Client: This site on the pre-mRNA-splicing factor ISY1 homolog mixes exposed hydrophobic side chains with arginines, lysine and amides, mostly along helices. How can an antibody Fv cover the greasy parts while satisfying their polar neighbours?

Target: MPHSQERRPFLASECNELPKAEKWRRQIISEISKKVAQIQNAGLGEFKIRDLNDEINKLLREKGHWEVRIKELGGPDYRVRI

Starting Fv: VH: EVQLVESGGGLVQPGGSLRLSCEASEIFTRILQNNWVRQAPGKGLEWVSIIDSDGDTDYADSVKGRFTISRDNSKNTMYLQMNSLRAEDTAVYYCARQVTEFIFGFWGQGTLVTVSS VL: QSVLTQPPSVSAAPGQKVTISCSGSSSNIESYSVSWYQQLPGTAPKLLIYDNDMRYSGIPDRFSGSKSGTSATLGITGLQTGDEADYYCGTGDKSLDTLVFGGGTKLTVL

Folding the sequences together gives this model.
């Protein structure tokens, strides 16, 4: 099979390989950090800030699903605020 | 522009009480996990307390039973009620928002609390 | 005293490289993601590195992070006088059931 652009699965349950689930979790963290940094930039309008915040909240929910899946696959428990 | 602004610091005697506030724009009420982190003069950072998106709280052992973290999402404000203050509580108190585990991407400017006779 | 041990100070000339270590245990660095923070004099901490080795947005690539076992390392190349600051590692600790920061390292650029 030639090179393929692998996209993060819509559902975390579709991923059965711990290393790939960890890769997707790190990708989500990177997306969150980029959006958080964008909010910190001066000059954004209130609507853009609200859109970024909504995107961050959606990404945080998705990250939670991947963390559950990682635990199911035998990986670490990332809900560390315990 | 989005900022975290602490207030309520000051001079207080041992055994006294003080309430710190951390105000953010309305948009920040949707960013999870709110923390207080303190720094004694000339010392390092010390985590104090957290309140998460579900309202669950936790505290460092050194402040359990004396400090209470709370929030009012309608005002985009987090609070730290500090009771039975001791000299060792003297520090700059920062609010810091944890976007995800151990990523403290937002910090306020800090407010100084001095506990002295 | 922190459960994460950092050297109290490091120094190097402009243009040179330094590393700052953060030593912990299986209850913290080995188990959880490590972040690094820069605190310039008189300012609040600023996030440099998250998730062990990821640069935060806007952080130049001369800052790098790594983790091996119970230790984490911040690397800074091409030192500038503006890098003179205190540097902290941070992570969770499952034995203490809390968030912890290292004791901090003062970087002096000679």
């Amino acid at each position: 099979m030639p090179h393929s652009q692998e996209r993060r699965p819509f559902l975390a349950s579709e991923c059965n390989e711990l290393p790939k689930a960890e890769k997707w979790r790190r990708q989500i963290i990177s997306e969150i950090s980029k959006k958080v940094a964008q909010i910190q930039n001066a000059g954004l309008g209130e609507f853009k800030i609200r859109d970024l915040n909504d995107e961050i909240n959606k990404l945080l929910r998705e990250k939670g699903h991947w963390e559950v899946r990682i635990k199911e696959l035998g990986g670490p428990d990332y809900r560390v605020r315990i | 522009e989005v900022q975290l602004v602490e207030s309520g610091g000051g001079l207080v005697q041992p055994g006294g009480s003080l309430r710190l506030s951390c105000e953010a724009s309305e948009i920040f009420t949707r960013i999870l996990q709110n923390n207080w982190v303190r720094q004694a003069p000339g010392k390092g950072l010390e985590w104090v307390s957290i309140i998460d998106s579900d309202g669950d709280t936790d505290y460092a052992d050194s402040v359990k039973g004396r400090f209470t973290i709370s929030r009012d999402n309608s005002k985009n404000t987090m609070y730290l009620q500090m009771n039975s203050l001791r000299a060792e509580d003297t520090a700059v108190y920062y609010c810091a928002r944890q976007v995800t585990e151990f990523i403290f991407g937002f910090w306020g400017q800090g407010t100084l609390v001095t506990v002295s006779s | 005293q922190s459960v994460l041990t950092q050297p109290p100070s490091v120094s190097a000339a402009p243009g040179q490289k330094v590393t700052i270590s953060c030593s912990g245990s299986s209850s913290n660095i080995e188990s959880y993601s490590v972040s690094w923070y820069q605190q310039l004099p008189g300012t609040a901490p600023k996030l440099l590195i998250y998730d062990n080795d990821m640069r935060y947005s806007g952080i130049p690539d001369r800052f790098s992070g790594s983790k091996s076992g119970t230790s984490a390392t911040l690397g800074i190349t091409g030192l500038q006088t503006g890098d003179e600051a205190d540097y902290y590692c941070g992570t969770g600790d499952k034995s203490l059931d809390t968030l912890v920061f290292g004791g901090g390292t003062k970087l002096t650029v000679l």

Consultant: Every structure and binding effect I describe is a computational prediction, not a measurement. Binder residues carry HC or LC for heavy or light chain, and unprefixed residues are the target's. Numbering runs sequentially along each chain.

Client: Should I prioritize HC R30E when choosing which binders to make?

Consultant: No particular reason; predicted binding is about the same. This CDR-H1 arginine only grazes R50, D54 and N57, and glutamate makes no lasting contact, so the charge reversal probably has little to act on. The start remains our baseline.

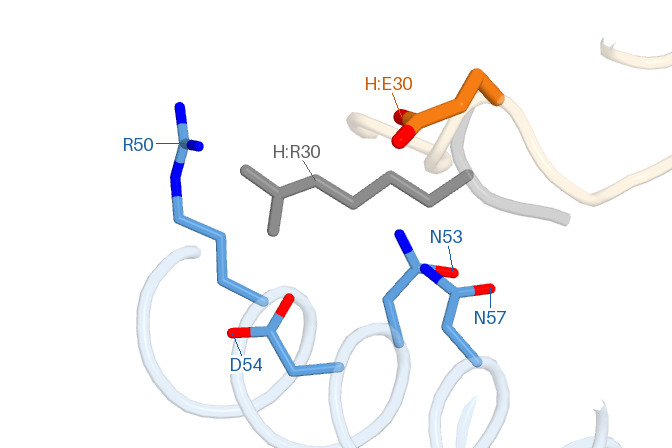
HC R30E near target R50, D54 and N57, with the old side chain gray, the new one orange and target residues blue. Dashes in these pictures mark polar contacts in a single prediction; the description keeps to bonds found in a majority of the models.

Client: Might HC L32F+D58E+E101P with LC M54F bind more poorly?

Consultant: Yes, poorer binding is expected. This mutant cannot be placed reliably on the target, so its contacts are unknown. Proline cannot form the salt bridges that HC E101 makes from CDR-H3 to R25 and K63, but any of the four mutations could contribute.

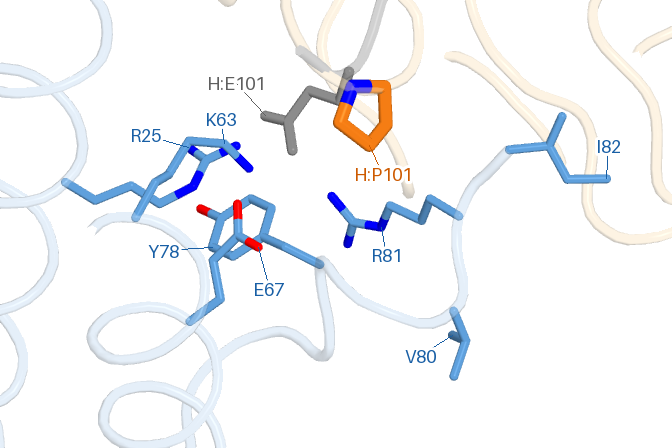
HC E101P, with target R25, K63 and E67.

Client: How would you classify the effect of HC Q33K on binding?

Consultant: Increased, by prediction. The CDR-H1 glutamine merely brushes R81, whereas lysine hydrogen-bonds to the I82 backbone. HC V99 and HC T100 also gain packing against L60, which may help offset a lost salt bridge between HC D52 and R81. This becomes the baseline.

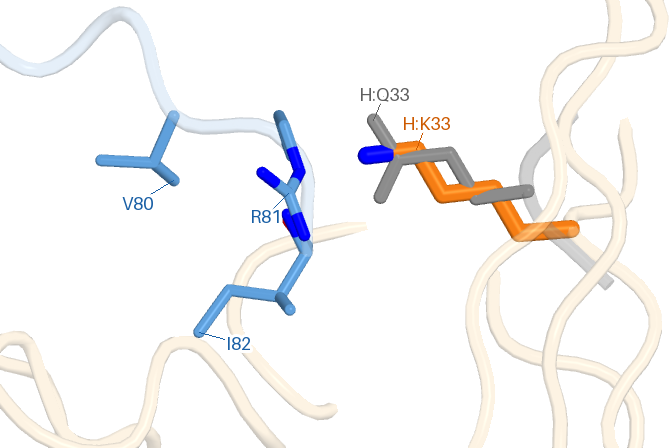
HC Q33K, with target V80, R81 and I82.

Client: Should I prioritize HC G105A?

Consultant: Yes; predicted binding rises, and we keep it. Both residues hydrogen-bond to Q40 through the backbone. LC M54 gains contact with S30, while the HC K33 bond to I82 and the HC V99 contact with L60 disappear. That exchange offers no clear explanation, though alanine may steady CDR-H3 by restricting its backbone.

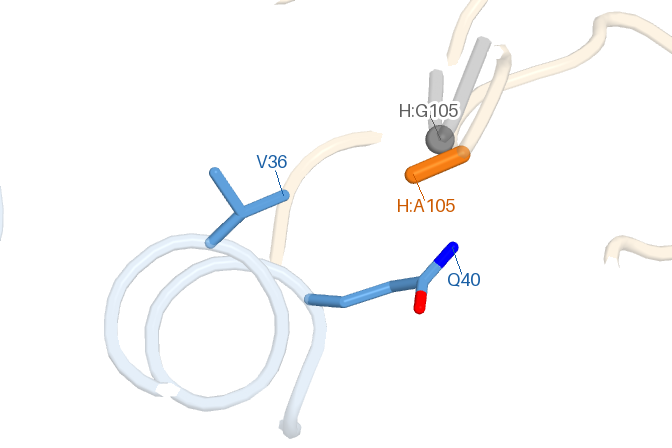
HC G105A, with target V36 and Q40.

Client: Might HC R30K weaken binding?

Consultant: Yes, weaker binding is expected. Arginine has no stable contact in this baseline, and lysine only skims N57. HC T29 gains hydrogen bonds to N53 and N57, but HC F102 leaves I82 and LC M54 leaves S30. The cost may lie in those indirect shifts.

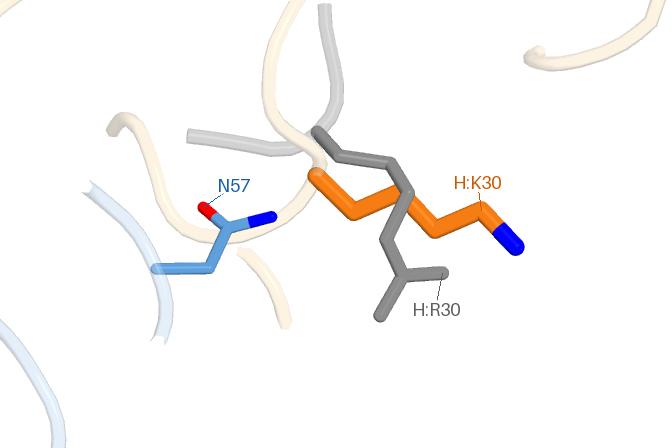
HC R30K, with target N57.

Client: How would you classify HC R30K+L32F with LC S31R+D97N?

Consultant: Predicted binding increases, and all four enter the baseline. Three previously unengaged positions make faint contacts: HC K30 with N53's neighbour N57, HC F32 with N53 itself, and LC R31 with D77 and Y78. In CDR-L3, LC N97 grazes R81 as well as the I82 that aspartate reaches. LC Y50 gains S30, while HC F102 loses I82. Since HC R30K alone is unfavorable, the benefit probably involves the others, but this mutant cannot separate them.

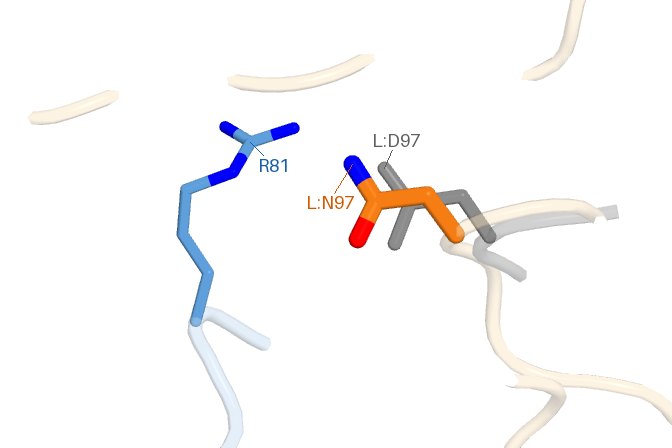
LC D97N, with target R81.

Client: Is HC E26Y+V99T with LC D53Q+S57H worth prioritizing?

Consultant: No; predicted binding falls sharply. The two HC positions still rest against I49 and V36, respectively, and LC H57 settles closer onto A37. However, LC Q53 gives up the CDR-L2 aspartate's salt bridge to R26, and LC Y50 loses its hydrogen bond to S33. Removing that charge and putting a hydroxyl against hydrophobic V36 are plausible costs, though neither is isolated.

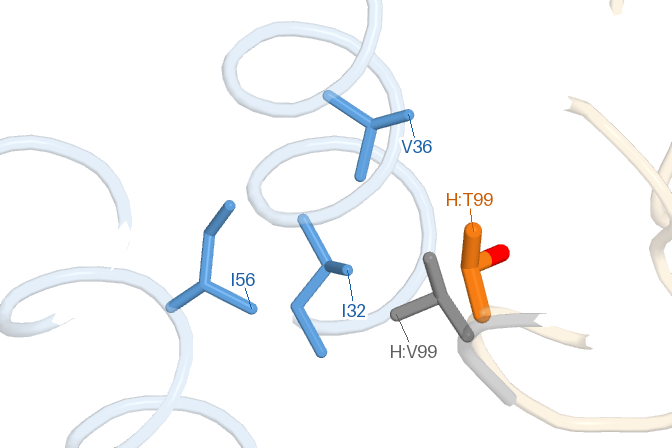
HC V99T, with target I32, V36 and I56.

Client: Might HC T100I bind more poorly?

Consultant: Yes, that is the prediction. This CDR-H3 threonine lies against I32 and L60 while hydrogen-bonding to K63. Isoleucine touches I29, I32 and K63 but has no hydroxyl for that bond. Neighbouring HC E101 also loses packing with I29 and K63, suggesting that the larger side chain crowds it.

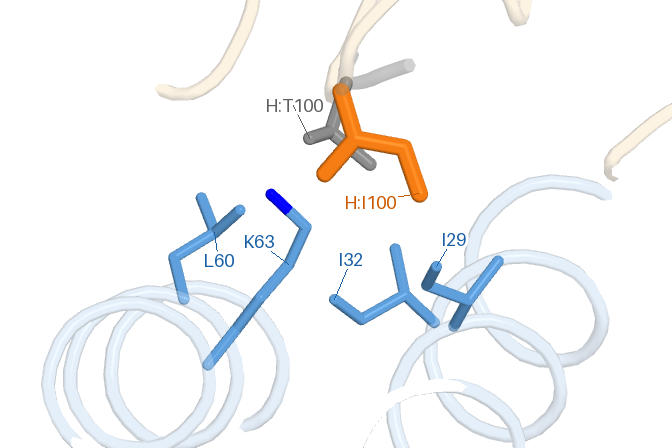
HC T100I, with target I29, I32, L60 and K63.

Client: Does HC T100D leave binding increased, decreased or unchanged?

Consultant: Greatly decreased, as modelled. Aspartate keeps L60 and forms a salt bridge with K63, but it gives up I32, and HC E101 loses its own bridge to K63. The adjacent carboxylates may compete for one lysine, and shedding water from a charge beside hydrophobic residues is generally costly.

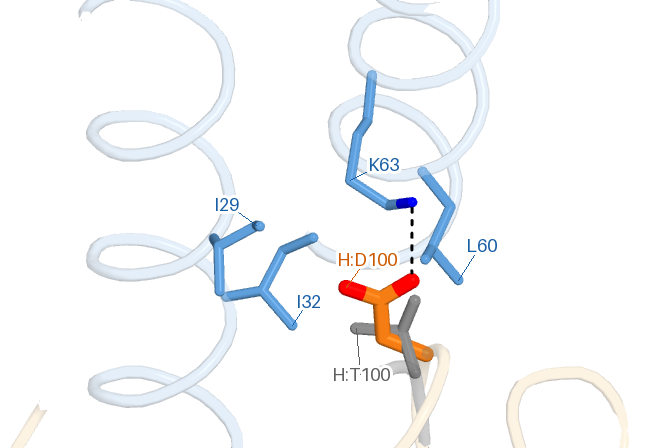
HC T100D, with target I29, I32, L60 and K63.

Client: Should HC I31P be a priority?

Consultant: Yes; computed binding rises, making this the baseline. Proline covers the same N53, I56 and N57 as isoleucine, while HC F32 gains I39 and HC V99 gains I32. Its ring restricts the backbone and may hold CDR-H1 in a shape that seats nearby hydrophobic residues better.

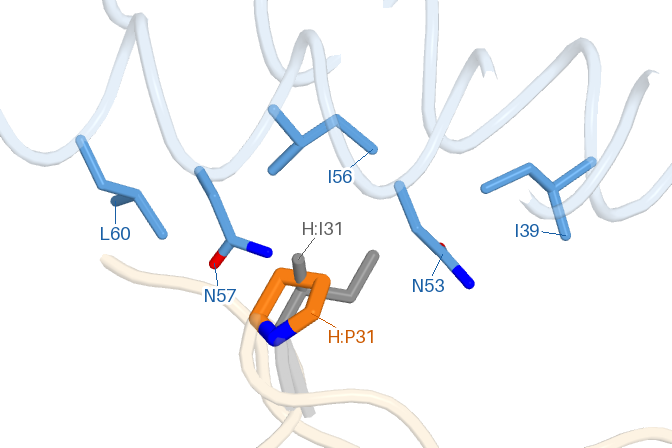
HC I31P, with target I39, N53, I56 and N57.

Client: On this baseline, might HC T100I weaken binding?

Consultant: Yes, poorer binding is again expected. Isoleucine reaches I29 but forfeits L60 and the K63 hydrogen bond, and HC E101 loses the same packing as before. Taken with aspartate, this suggests a position suited to a small, uncharged side chain that can both pack and hydrogen-bond.

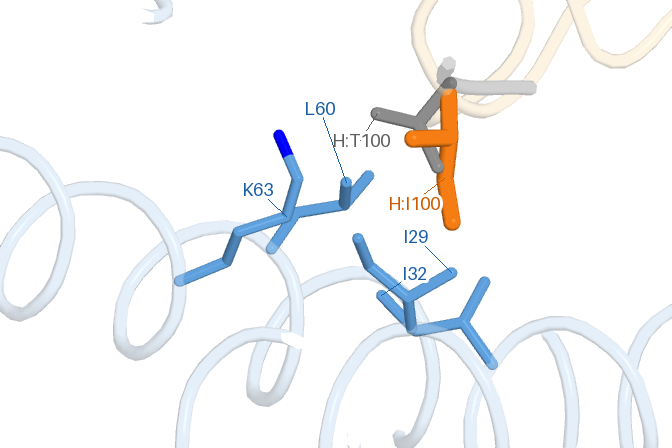
HC T100I, with target I29, I32, L60 and K63.

Client: How would you classify HC T29G?

Consultant: Essentially unchanged in predicted binding, so the baseline stands. Threonine only brushes N53, and glycine has no persistent contact. HC P31 loses its contact with N57, apparently at little cost. This CDR-H1 side chain seems peripheral.

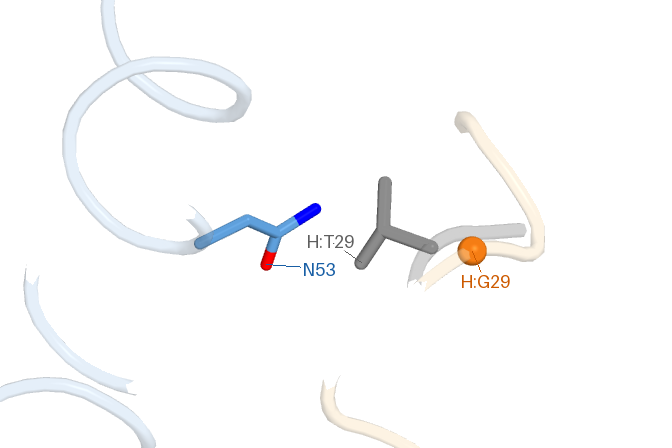
HC T29G, with target N53.

Client: Should I prioritize the reversion HC F32L?

Consultant: No; predicted binding drops steeply. Phenylalanine lies against V36 and I39, whereas leucine makes no steady contact. HC P31 also loses N53 and I56, and HC V99 loses I32. This isolates one of the four mutations adopted together: in the present baseline, the larger aromatic side chain appears to fill a hydrophobic patch and support the packing around it.

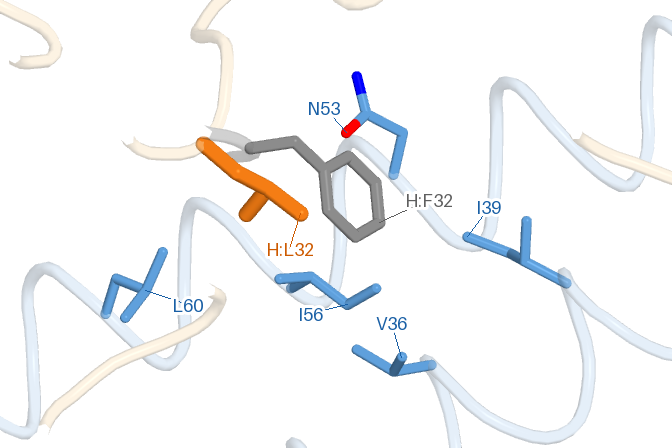
HC F32L, with target V36, I39, N53 and I56.

Client: Might LC L99K bind more poorly?

Consultant: Yes, it is predicted to. Both side chains touch I82 from CDR-L3, so the contacts alone do not explain it. Leucine may simply suit a hydrophobic partner better than a lysine whose charge needs water.

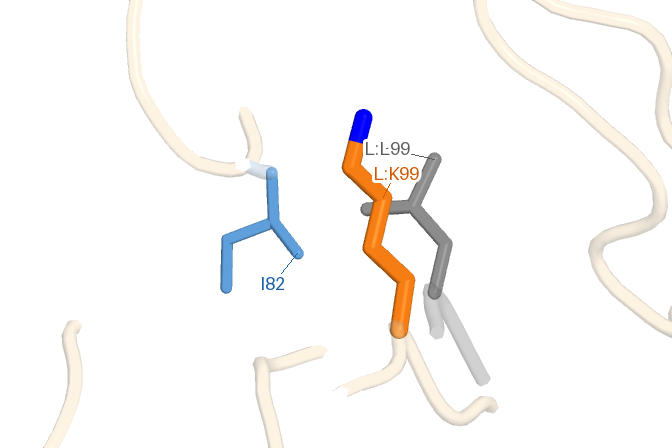
LC L99K, with target I82.

Client: How do you classify the effect of HC I27F?

Consultant: About unchanged, by prediction, and it is not carried forward. The CDR-H1 isoleucine just reaches E46 and N53, while phenylalanine finds no stable partner. HC F32 loses I39 without an evident penalty. An aromatic ring seems to add little where it has nothing to rest against.

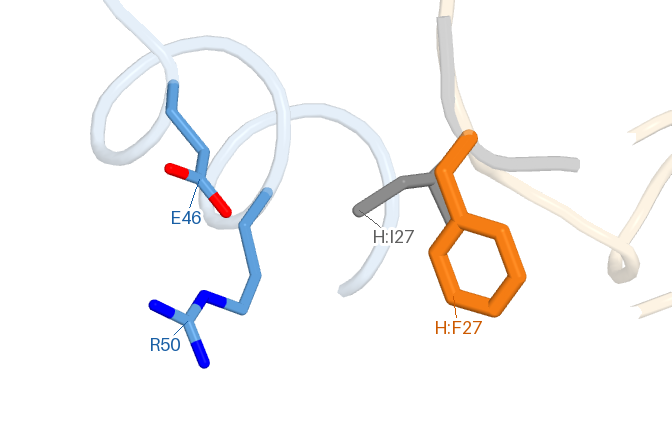
HC I27F, with target E46 and R50.

Client: Would you prioritize LC M54D?

Consultant: No; modelled binding falls. Methionine lies along R26 and S30, and aspartate trades that packing for a salt bridge to R26. That arginine already pairs with LC D51 and LC D53, so a third CDR-L2 carboxylate probably adds repulsion while covering less surface.

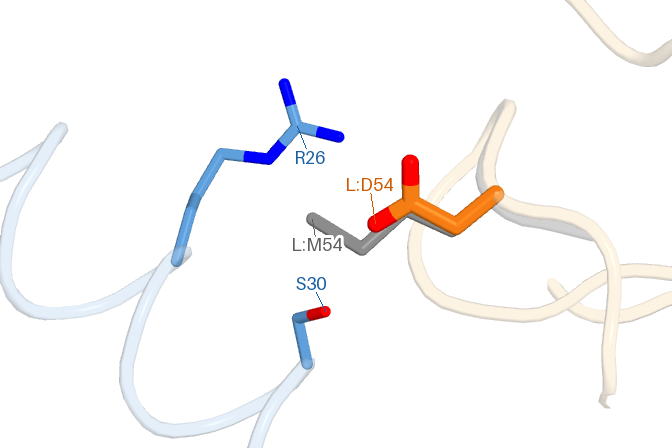
LC M54D, with target R26 and S30.

Client: Might HC D58Y+F106T with LC Y32V+D53E bind more poorly?

Consultant: Yes, much poorer binding is expected. In CDR-H3, HC T106 hydrogen-bonds to Q40 but lacks phenylalanine's reach to V36 and I39. HC Y58 exchanges a salt bridge with R81 for contact with I82. LC V32 retains V80, while LC E53 loses the R26 bridge despite keeping its charge. Backbone hydrogen bonds from HC A105 to Q40 and LC D51 to R26 also vanish. Lost packing and lost charge pairs probably both matter, in unknown shares.

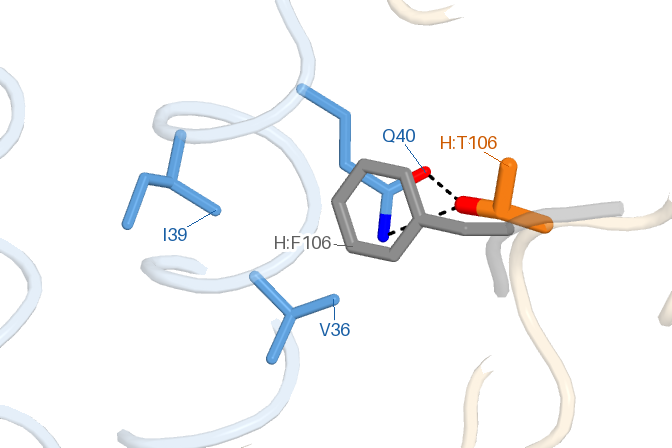
HC F106T, with target V36, I39 and Q40.

Client: How would you classify HC I50L with LC Y56D+N97M+L99F?

Consultant: Predicted binding is greatly decreased. In CDR-L2, LC Y56 rests on A37 and hydrogen-bonds to Q40, whereas aspartate only skims S33. HC L50 and LC F99 both lose their predecessors' hold on I82, and LC M97 stays as marginal as asparagine near R81 and I82. The HC D58 bridge to R81 goes too. No single cause is separable, but hydrophobicity alone seems insufficient to maintain contact with I82.

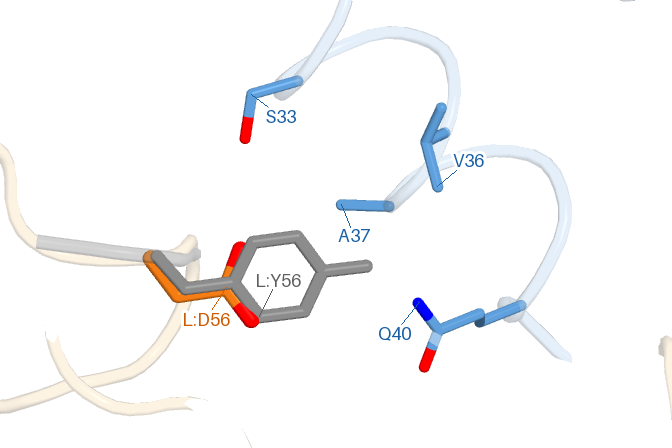
LC Y56D, with target S33, A37 and Q40.

Client: Which design comes out best overall?

Consultant: The one carrying HC R30K+I31P+L32F+Q33K+G105A and LC S31R+D97N. It is predicted to bind far better than the start, with a confidently modelled interface.

Final Fv: VH: EVQLVESGGGLVQPGGSLRLSCEASEIFTKPFKNNWVRQAPGKGLEWVSIIDSDGDTDYADSVKGRFTISRDNSKNTMYLQMNSLRAEDTAVYYCARQVTEFIFAFWGQGTLVTVSS VL: QSVLTQPPSVSAAPGQKVTISCSGSSSNIERYSVSWYQQLPGTAPKLLIYDNDMRYSGIPDRFSGSKSGTSATLGITGLQTGDEADYYCGTGDKSLNTLVFGGGTKLTVL

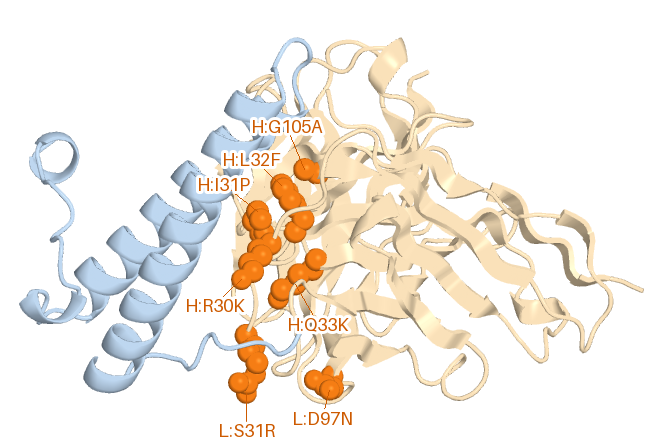
The final complex, with the target pale blue, the binder pale orange and side chains that differ from the start as orange spheres.

Client: What does this target want from a binder?

Consultant: The predictions favor hydrophobic cover over I32, V36 and I39, supplied by HC V99 and the aromatic rings of HC F32 and HC F106. The evidence is most direct for HC F32. They also favor HC P31 and HC A105, possibly for loop shape, and the small, neutral hydroxyl of HC T100 beside K63.

Around that core, the favored design pairs acids with the target's bases: HC E101 with R25 and K63, LC D51 and LC D53 with R26, and HC D58 with R81. LC Y50 and LC Y56 combine packing with hydrogen bonds to S33 and Q40, while HC K33, HC I50 and LC L99 surround I82. Several of these roles rest only on modelled contacts or combined mutations.

The predictions argue against adding acids beside bases that are already paired, shrinking the central aromatics, replacing HC T100 with isoleucine, or putting lysine in place of LC L99. The substitutions at peripheral HC positions 27 and 29 offer no expected gain.